A histidine in a surface loop is the landmark of this site, with a glutamate, a lysine and another glutamate following it into a helix. The target is a DUF4268 domain-containing protein from Verrucomicrobiota, and the binder is an 86-residue helical minibinder. All structures and binding outcomes here are computed predictions, and none has been measured.

Target sequence: MKKVFPLVSERHKPARLVEQIKGEVKKYLKRERNKSLPDDHDYWGFNCRLGQESGSAKVCHEKEIGKSLDHALAEGWKAIYLEILVEPRKRRSK

Starting binder: DEDMSDEEIERYLRRLIREFARDLEREYRRRGGISREEVDRIMNQYLDEFYDILDEGVRDERRRERFLEAFRREMERAIREFFRRR

Predicted structure:
Amino acid sequence: MKKVFPLVSERHKPARLVEQIKGEVKKYLKRERNKSLPDDHDYWGFNCRLGQESGSAKVCHEKEIGKSLDHALAEGWKAIYLEILVEPRKRRSK
Amino acid sequence: DEDMSDEEIERYLRRLIREFARDLEREYRRRGGISREEVDRIMNQYLDEFYDILDEGVRDERRRERFLEAFRREMERAIREFFRRR
């Protein structure tokens, strides 16, 4: 997904919007993880970027999205660009 | 099932940074250049690998955060050095 989420709304406070975004991301990641993998792959990986705008977004690991959204709230961001691109991955041999 | 020592984690970190730098170089040679999207994709792969190591070997949240910060710093340094040579 590539999506801009507003943090300013007439209906909801920014903190409520951040919690809604967290829920939407959790559902999206769960749905994508449950999809059938292509042959020769072991799991679904996620390439995430997060920022105020698409042009300034930086690499964000999927486990860091929640903290990054809390940071955006604390910093008073007016919107969040979140990019989550799914790719099949192979585990490294141990 | 004991926590990994700092030395063990640092060895994995150094290994992953070397491999990350090599992957940047290999992708550059393969395509005659490298896009921001490709650098970000490779960074995400190595973050995923390092998270796996920390999840298995580091229970303390503050130690985990310290090593993650160090790993990000080292990847960023590798990226700066890679592009400085170009």
């Amino acid at each position: 997904m590539k999506k801009v989420f507003p943090l300013v709304s007439e209906r909801h406070k920014p903190a409520r919007l951040v919690e809604q975004i967290k829920g939407e991301v959790k559902k999206y990641l769960k749905r994508e993880r449950n999809k059938s993998l292509p042959d020769d792959h072991d799991y679904w990986g996620f390439n995430c970027r997060l920022g105020q705008e698409s042009g300034s977004a930086k690499v964000c690991h999927e486990k860091e999205i929640g903290k990054s959204l809390d940071h955006a709230l604390a910093e008073g961001w007016k919107a969040i660009y979140l990019e989550i691109l799914v790719e099949p991955r192979k585990r490294r041999s141990k | 099932d004991e926590d990994m020592s700092d030395e063990e984690i640092e060895r994995y970190l150094r290994r992953l940074i070397r491999e990350f730098a090599r992957d940047l170089e290999r992708e550059y040679r393969r395509r005659g250049g490298i896009s921001r999207e490709e650098v970000d994709r490779i960074m995400n792969q190595y973050l995923d690998e390092f998270y796996d190591i920390l999840d298995e070997g580091v229970r303390d949240e503050r130690r985990r955060e310290r090593f993650l910060e160090a790993f990000r710093r080292e990847m960023e340094r590798a990226i700066r050095e890679f592009f400085r040579r170009r």

The binder meets the target mainly through its second helix, with further contacts from the first and third. Each step makes substitutions in the template, the best design so far, and is compared with it.

## Step 1: D40N+D48M+E61Q

Variant D40N+D48M+E61Q is predicted to lower affinity sharply. Three binder acids are removed: Asp40 pairs with target Arg49, Glu61 with target Lys67, and Asp48 with target Arg89 while hydrogen-bonding to target Tyr43 and His61. The variant has no reliable bound model, and no single substitution can be blamed.

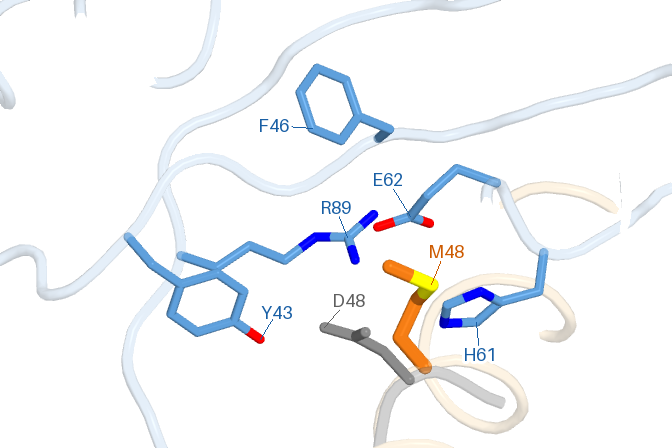
D48M near target Tyr43, His61 and Arg89, with the old side chain gray, the new one orange and target residues blue. In every panel, a dashed line is a polar contact in that particular model; the text follows the consensus of the predictions, so the two can differ.

## Step 2: E19D

E19D is expected to be binding-neutral. In the binder's first helix, the shorter aspartate keeps the glutamate's salt bridge to target Arg92, perhaps because the long arginine can adjust. The template keeps Glu19.

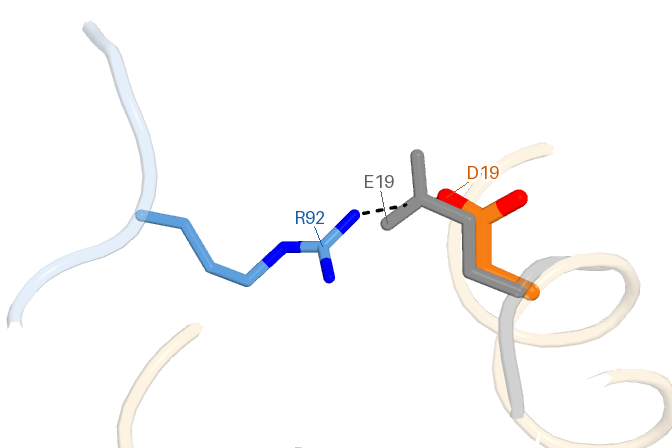
E19D beside target Arg92.

## Step 3: R41V+N44V+D48K

R41V+N44V+D48K: a far worse binder, by prediction. In the template, binder Arg41 rests against target Glu87 and Asn44 against target Asn47. The variant cannot be placed with confidence. Lysine at 48 would face the positive target Arg89 and might repel it, though the valines could also contribute.

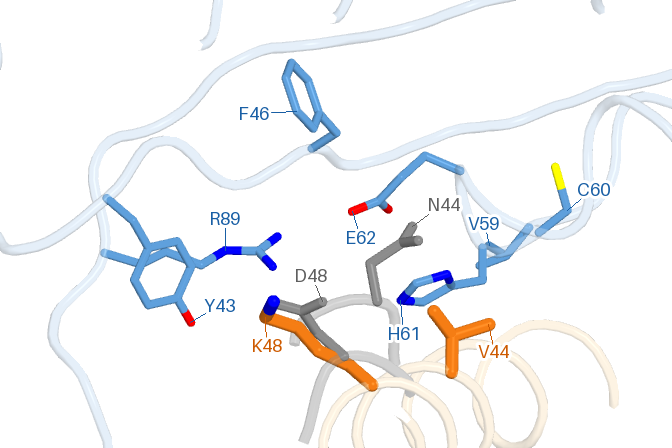
D48K and N44V near target Tyr43, Val59, His61 and Arg89.

## Step 4: D48Y

For D48Y, predicted binding moves downward. The tyrosine lies against target Tyr43, His61, Glu62 and Arg89, and hydrogen-bonds to Glu62 and the Phe46 backbone. However, the aspartate's salt bridge and original hydrogen bonds go, as do the links from binder Tyr51 to target Glu64 and binder Asp55 to target Lys63. A small acid seems to suit this polar spot better than a bulky ring, even with new contacts forming elsewhere. Asp48 stays.

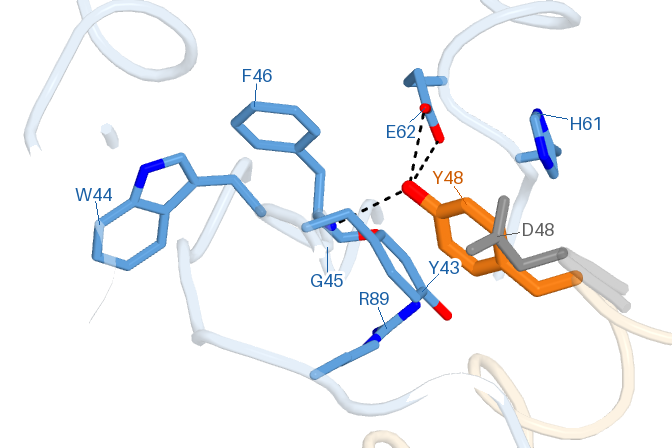
D48Y among target Tyr43, Phe46, His61, Glu62 and Arg89.

## Step 5: Y46A

When Y46A is introduced into the template, predicted binding holds steady. Binder Tyr46 only grazes target Arg92, and alanine makes no lasting contact. Binder Asp23 picks up a salt bridge to that arginine, so the ring appears dispensable here. The template is unchanged.

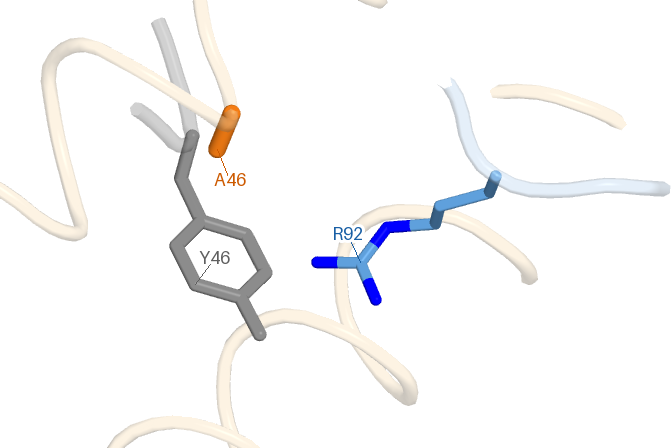
Y46A beside target Arg92.

## Step 6: Q45H+Y51R+R72Y

As a variant of the template, Q45H+Y51R+R72Y is a weaker predicted binder. It replaces Gln45, which hydrogen-bonds to target Glu87, along with Tyr51 and Arg72, which both engage target Glu64. No dependable bound structure emerges, so the cause stays unresolved.

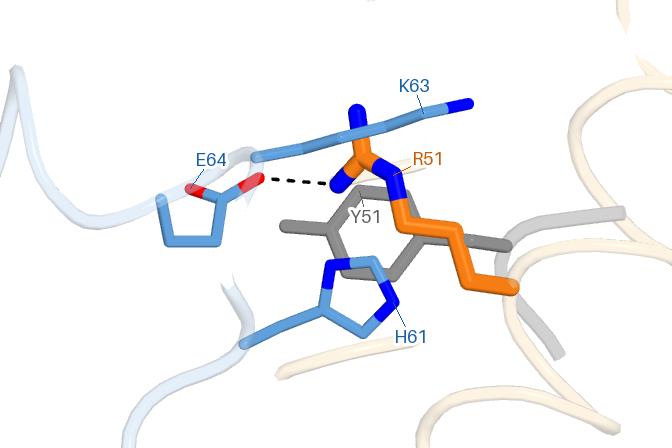
Y51R near target His61, Lys63 and Glu64.

## Step 7: R36V

Variant R36V is predicted to preserve affinity. Binder Arg36 sits near target Arg49, a like charge, and valine makes no stable contact. Removing the apparent repulsion brings no clear benefit, possibly because flexible arginines can avoid each other. Arg36 remains.

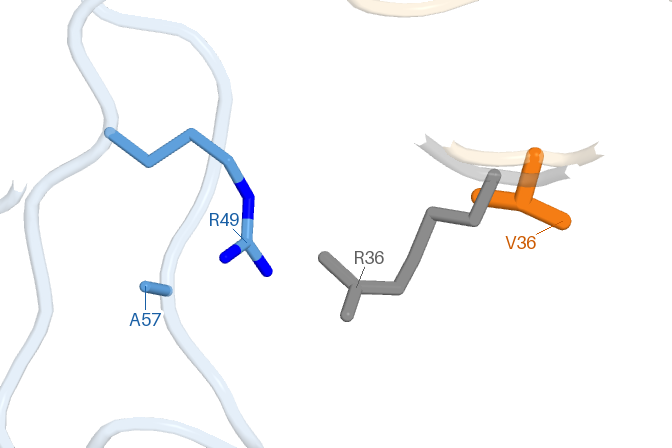
R36V near target Arg49 and Ala57.

## Step 8: D40N+Y51N+E61R

D40N+Y51N+E61R is binding-neutral in the prediction. The binder gives up salt bridges to target Arg49 and Lys67. Asn51 still touches target His61 and Lys63 but loses Glu64, while binder Leu68 settles against target His61 and Glu64, perhaps compensating. These salt bridges look expendable, which points toward D48M as the likelier culprit in step 1. The template stands.

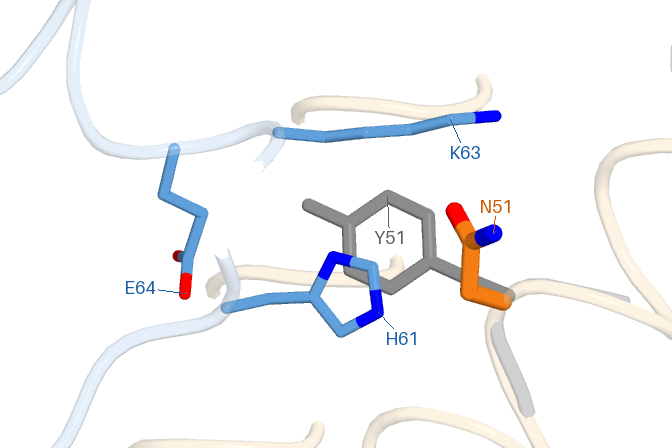
Y51N beside target His61, Lys63 and Glu64.

## Step 9: N44E+Y51H+L68I

N44E+Y51H+L68I: a better predicted binder. Glu44 keeps the contact with target Asn47, adds Val59 and hydrogen-bonds to the Cys48 backbone, plausibly through its longer reach. His51 retains the tyrosine's contacts with target His61, Lys63 and Glu64, including the hydrogen bond to Glu64. Ile68 just brushes target Glu64, and binder Asp52 gains a salt bridge to target Lys63. The credit cannot be divided, and all three substitutions enter the template.

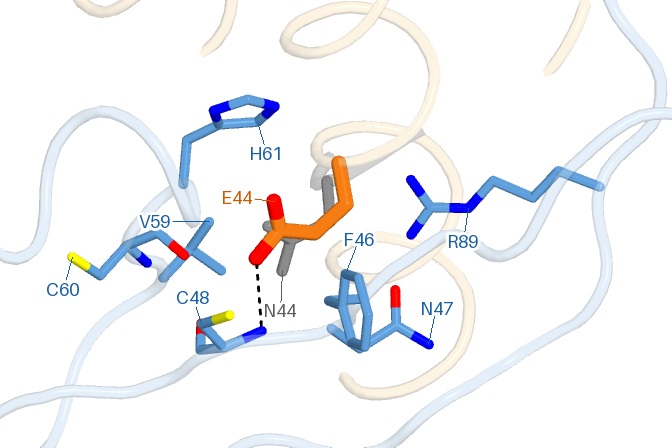
N44E near target Asn47, Cys48 and Val59.

## Step 10: E37F+L47M+E61K

With E37F+L47M+E61K, predicted binding moves steeply downward. In the template, binder Glu37 has no lasting target contact, Leu47 leans on target His61, and Glu61 pairs with target Lys67. The variant's placement is uncertain. Charge reversal at 61 is an incomplete explanation, since arginine is tolerated there in step 8.

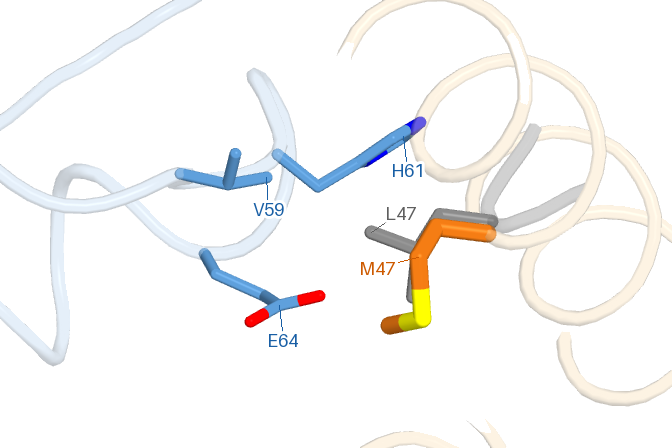
L47M, laid onto the earlier design's pose, near target Val59, His61 and Glu64.

## Step 11: L47F

When L47F is introduced, predicted binding improves. Phenylalanine, like leucine, rests on target His61, and its flat face probably fits the imidazole ring better. Binder His51 gains a hydrogen bond to the same histidine. The gain comes even though binder Glu44 loses its target contacts. Phe47 joins the template.

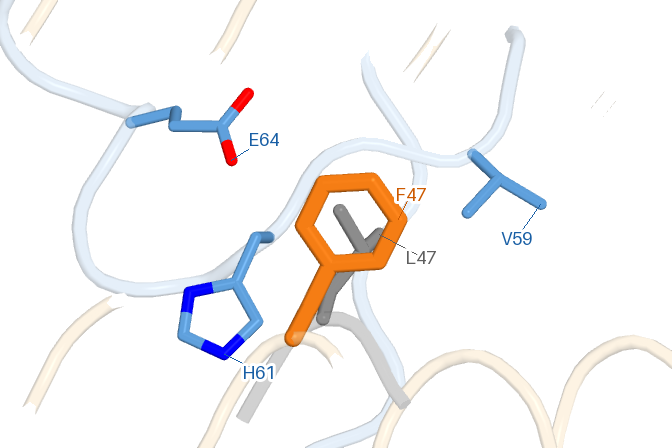
L47F near target Val59, His61 and Glu64.

## Step 12: F47W+E49A+R72N

As a variant of the template, F47W+E49A+R72N is expected to bind far more weakly. It enlarges the ring facing target His61 and removes the charges that pair binder Glu49 with target Arg92 and binder Arg72 with target Glu64. Without a trustworthy bound model, crowding and lost charge pairs are both possible causes.

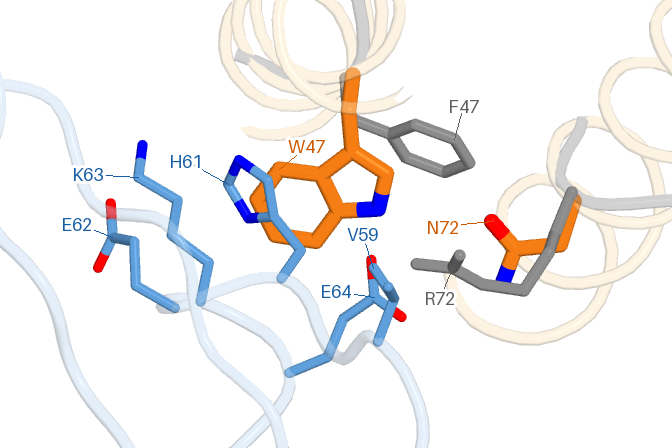
F47W and R72N, laid onto the earlier design's pose, near target Val59, His61 and Glu64.

## Step 13: D52L

Variant D52L is predicted to lower affinity. Leucine cannot keep the aspartate's salt bridge to target Lys63 and only skims target Arg91. The hydrogen bond from binder His51 to target His61 also disappears. This basic patch appears to prefer an acid, and Asp52 stays.

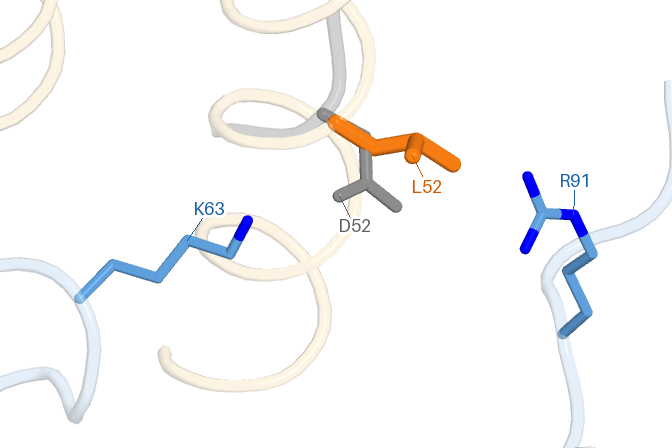
D52L near target Lys63 and Arg91.

## Step 14: E19Q

E19Q is modelled as binding-neutral. A hydrogen bond replaces the salt bridge to target Arg92, suggesting that a polar contact suffices here. Binder Glu44 regains its contacts while binder His51 loses its hydrogen bond to target His61. The template keeps Glu19.

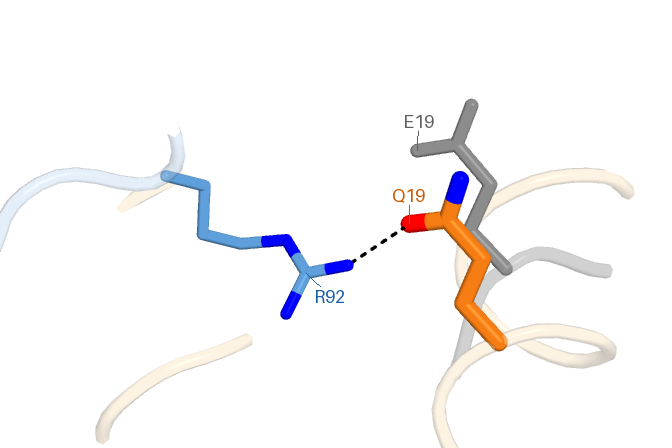
E19Q beside target Arg92.

## Step 15: E49D

E49D: a worse binder, according to the prediction. Aspartate keeps the salt bridge to target Arg92 and also lies against that residue, so the contacts do not explain the decline. Glu49 is retained.

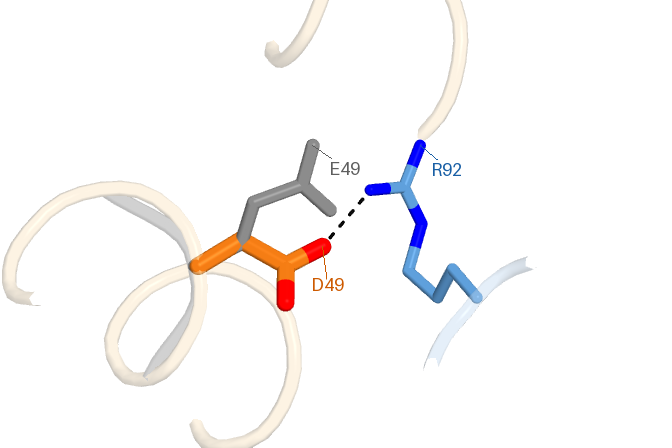
E49D beside target Arg92.

## Step 16: R72H

For R72H, predicted binding moves upward. In the binder's third helix, arginine's salt bridge to target Glu64 gives way to a histidine that both hydrogen-bonds to it and nestles against it. Binder Glu44 and His51 change contacts as in step 14, where the outcome is neutral, so the compact ring's fit is the likelier source of the gain. His72 enters the template.

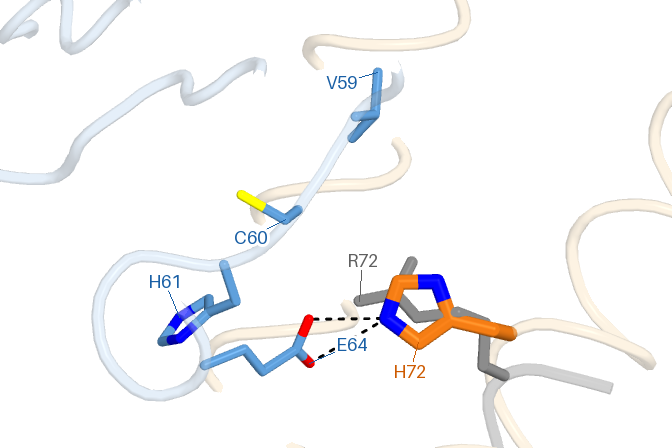
R72H near target His61 and Glu64.

## Step 17: Q45R+F47L+H51Y

When Q45R+F47L+H51Y is introduced, predicted binding declines. Position 45 trades contact with target Arg89 for a salt bridge to target Glu87, while binder Arg41 loses its own bridge to that glutamate. Leu47 and Tyr51 keep the same partners as the residues they replace. Undoing L47F plausibly contributes, given step 11. The template stands.

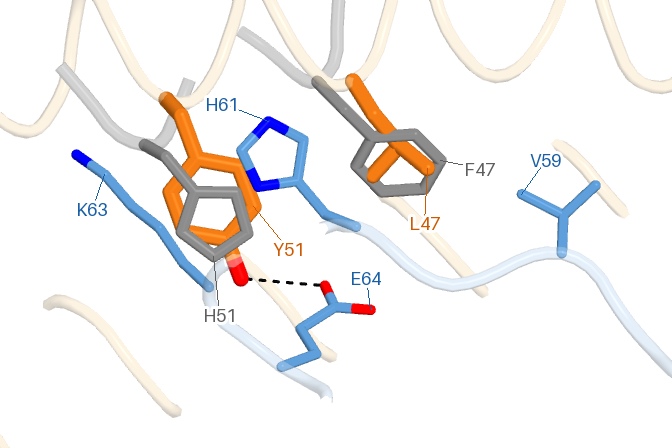
H51Y and F47L near target His61, Lys63 and Glu64.

## Step 18: E19M+H51F+E65D

As a variant of the template, E19M+H51F+E65D is a weaker predicted binder. Met19 touches target Arg92 but forfeits the salt bridges to it and to target Lys94. Phe51 keeps the histidine's neighbors but cannot hydrogen-bond to target Glu64. Asp65 gains a salt bridge to target Lys67, while binder Arg41 loses its bridge to target Glu87. The lost polar contacts may together outweigh the new one, and nothing is carried forward.

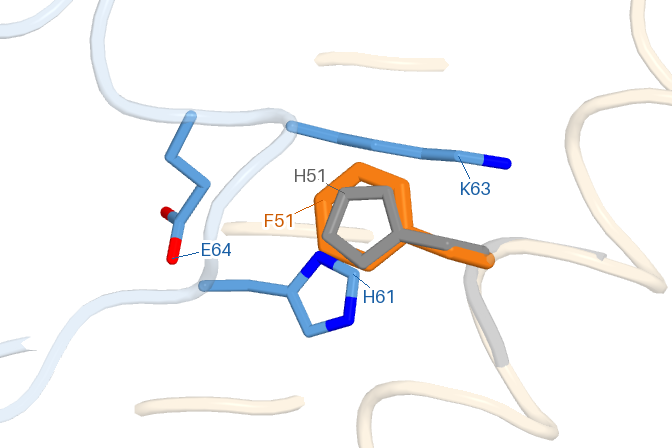
H51F beside target His61, Lys63 and Glu64.

## Step 19: F47Y+D52K+E65Q

Variant F47Y+D52K+E65Q is predicted to lower affinity greatly. Tyr47 touches target Val59 as well as His61, and Gln65 stays against target Lys67. Lys52 loses the salt bridge to target Lys63 and lies loosely by target Tyr43 and Arg91. Several other binder contacts lapse, including Met43 with target Val59. Positive charge in this basic patch is a plausible cause, consistent with step 13, but is not isolated.

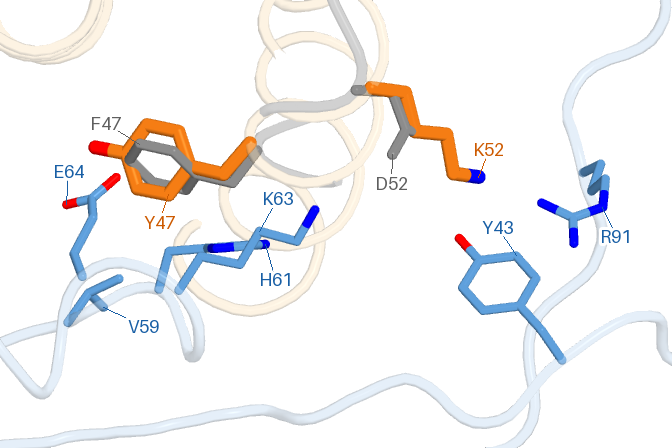
F47Y and D52K near target Val59, His61, Lys63 and Arg91.

## The resulting design

The best design is the template from step 16, carrying N44E+L47F+Y51H+L68I+R72H. It is predicted to bind far better than the start, with a confidently modelled interface.

Final binder: DEDMSDEEIERYLRRLIREFARDLEREYRRRGGISREEVDRIMEQYFDEFHDILDEGVRDERRRERFIEAFHREMERAIREFFRRR

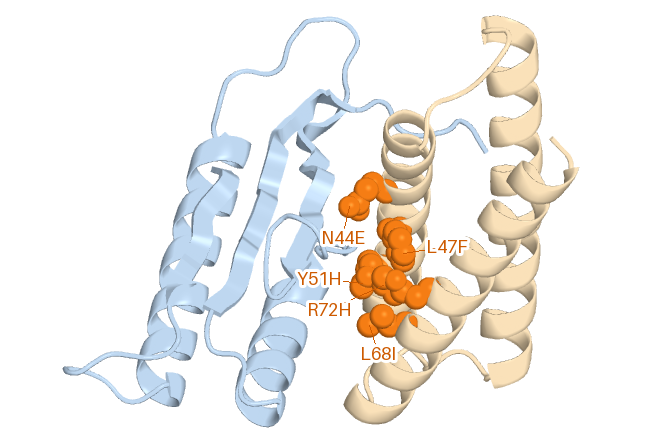
The final complex, with the target pale blue, the binder pale orange and side chains that differ from the start as orange spheres.

## What the predictions favor

The predictions favor close-fitting rings around target His61 and Glu64. Binder Phe47 against His61 and binder His72 against Glu64 each improve predicted binding as single substitutions. Binder His51 spans both target residues and binder Glu44 reaches the target Cys48 backbone, but these are supported only as a set with Ile68.

Acids are favored at binder positions 48, 49 and 52: aspartate at 48 for target Tyr43, His61 and Arg89, glutamate at 49 for target Arg92, and aspartate at 52 for target Lys63. Position 19 accepts glutamate, aspartate or glutamine, and positions 36, 40, 46 and 61 show some tolerance in the starting design.

The substitutions to avoid are tyrosine at 48, aspartate at 49 and leucine at 52. Lysine at 48 or 52 and tryptophan or tyrosine at 47 are also suspect, though each appears only alongside other substitutions. An added contact or salt bridge does not by itself secure better predicted binding on this target.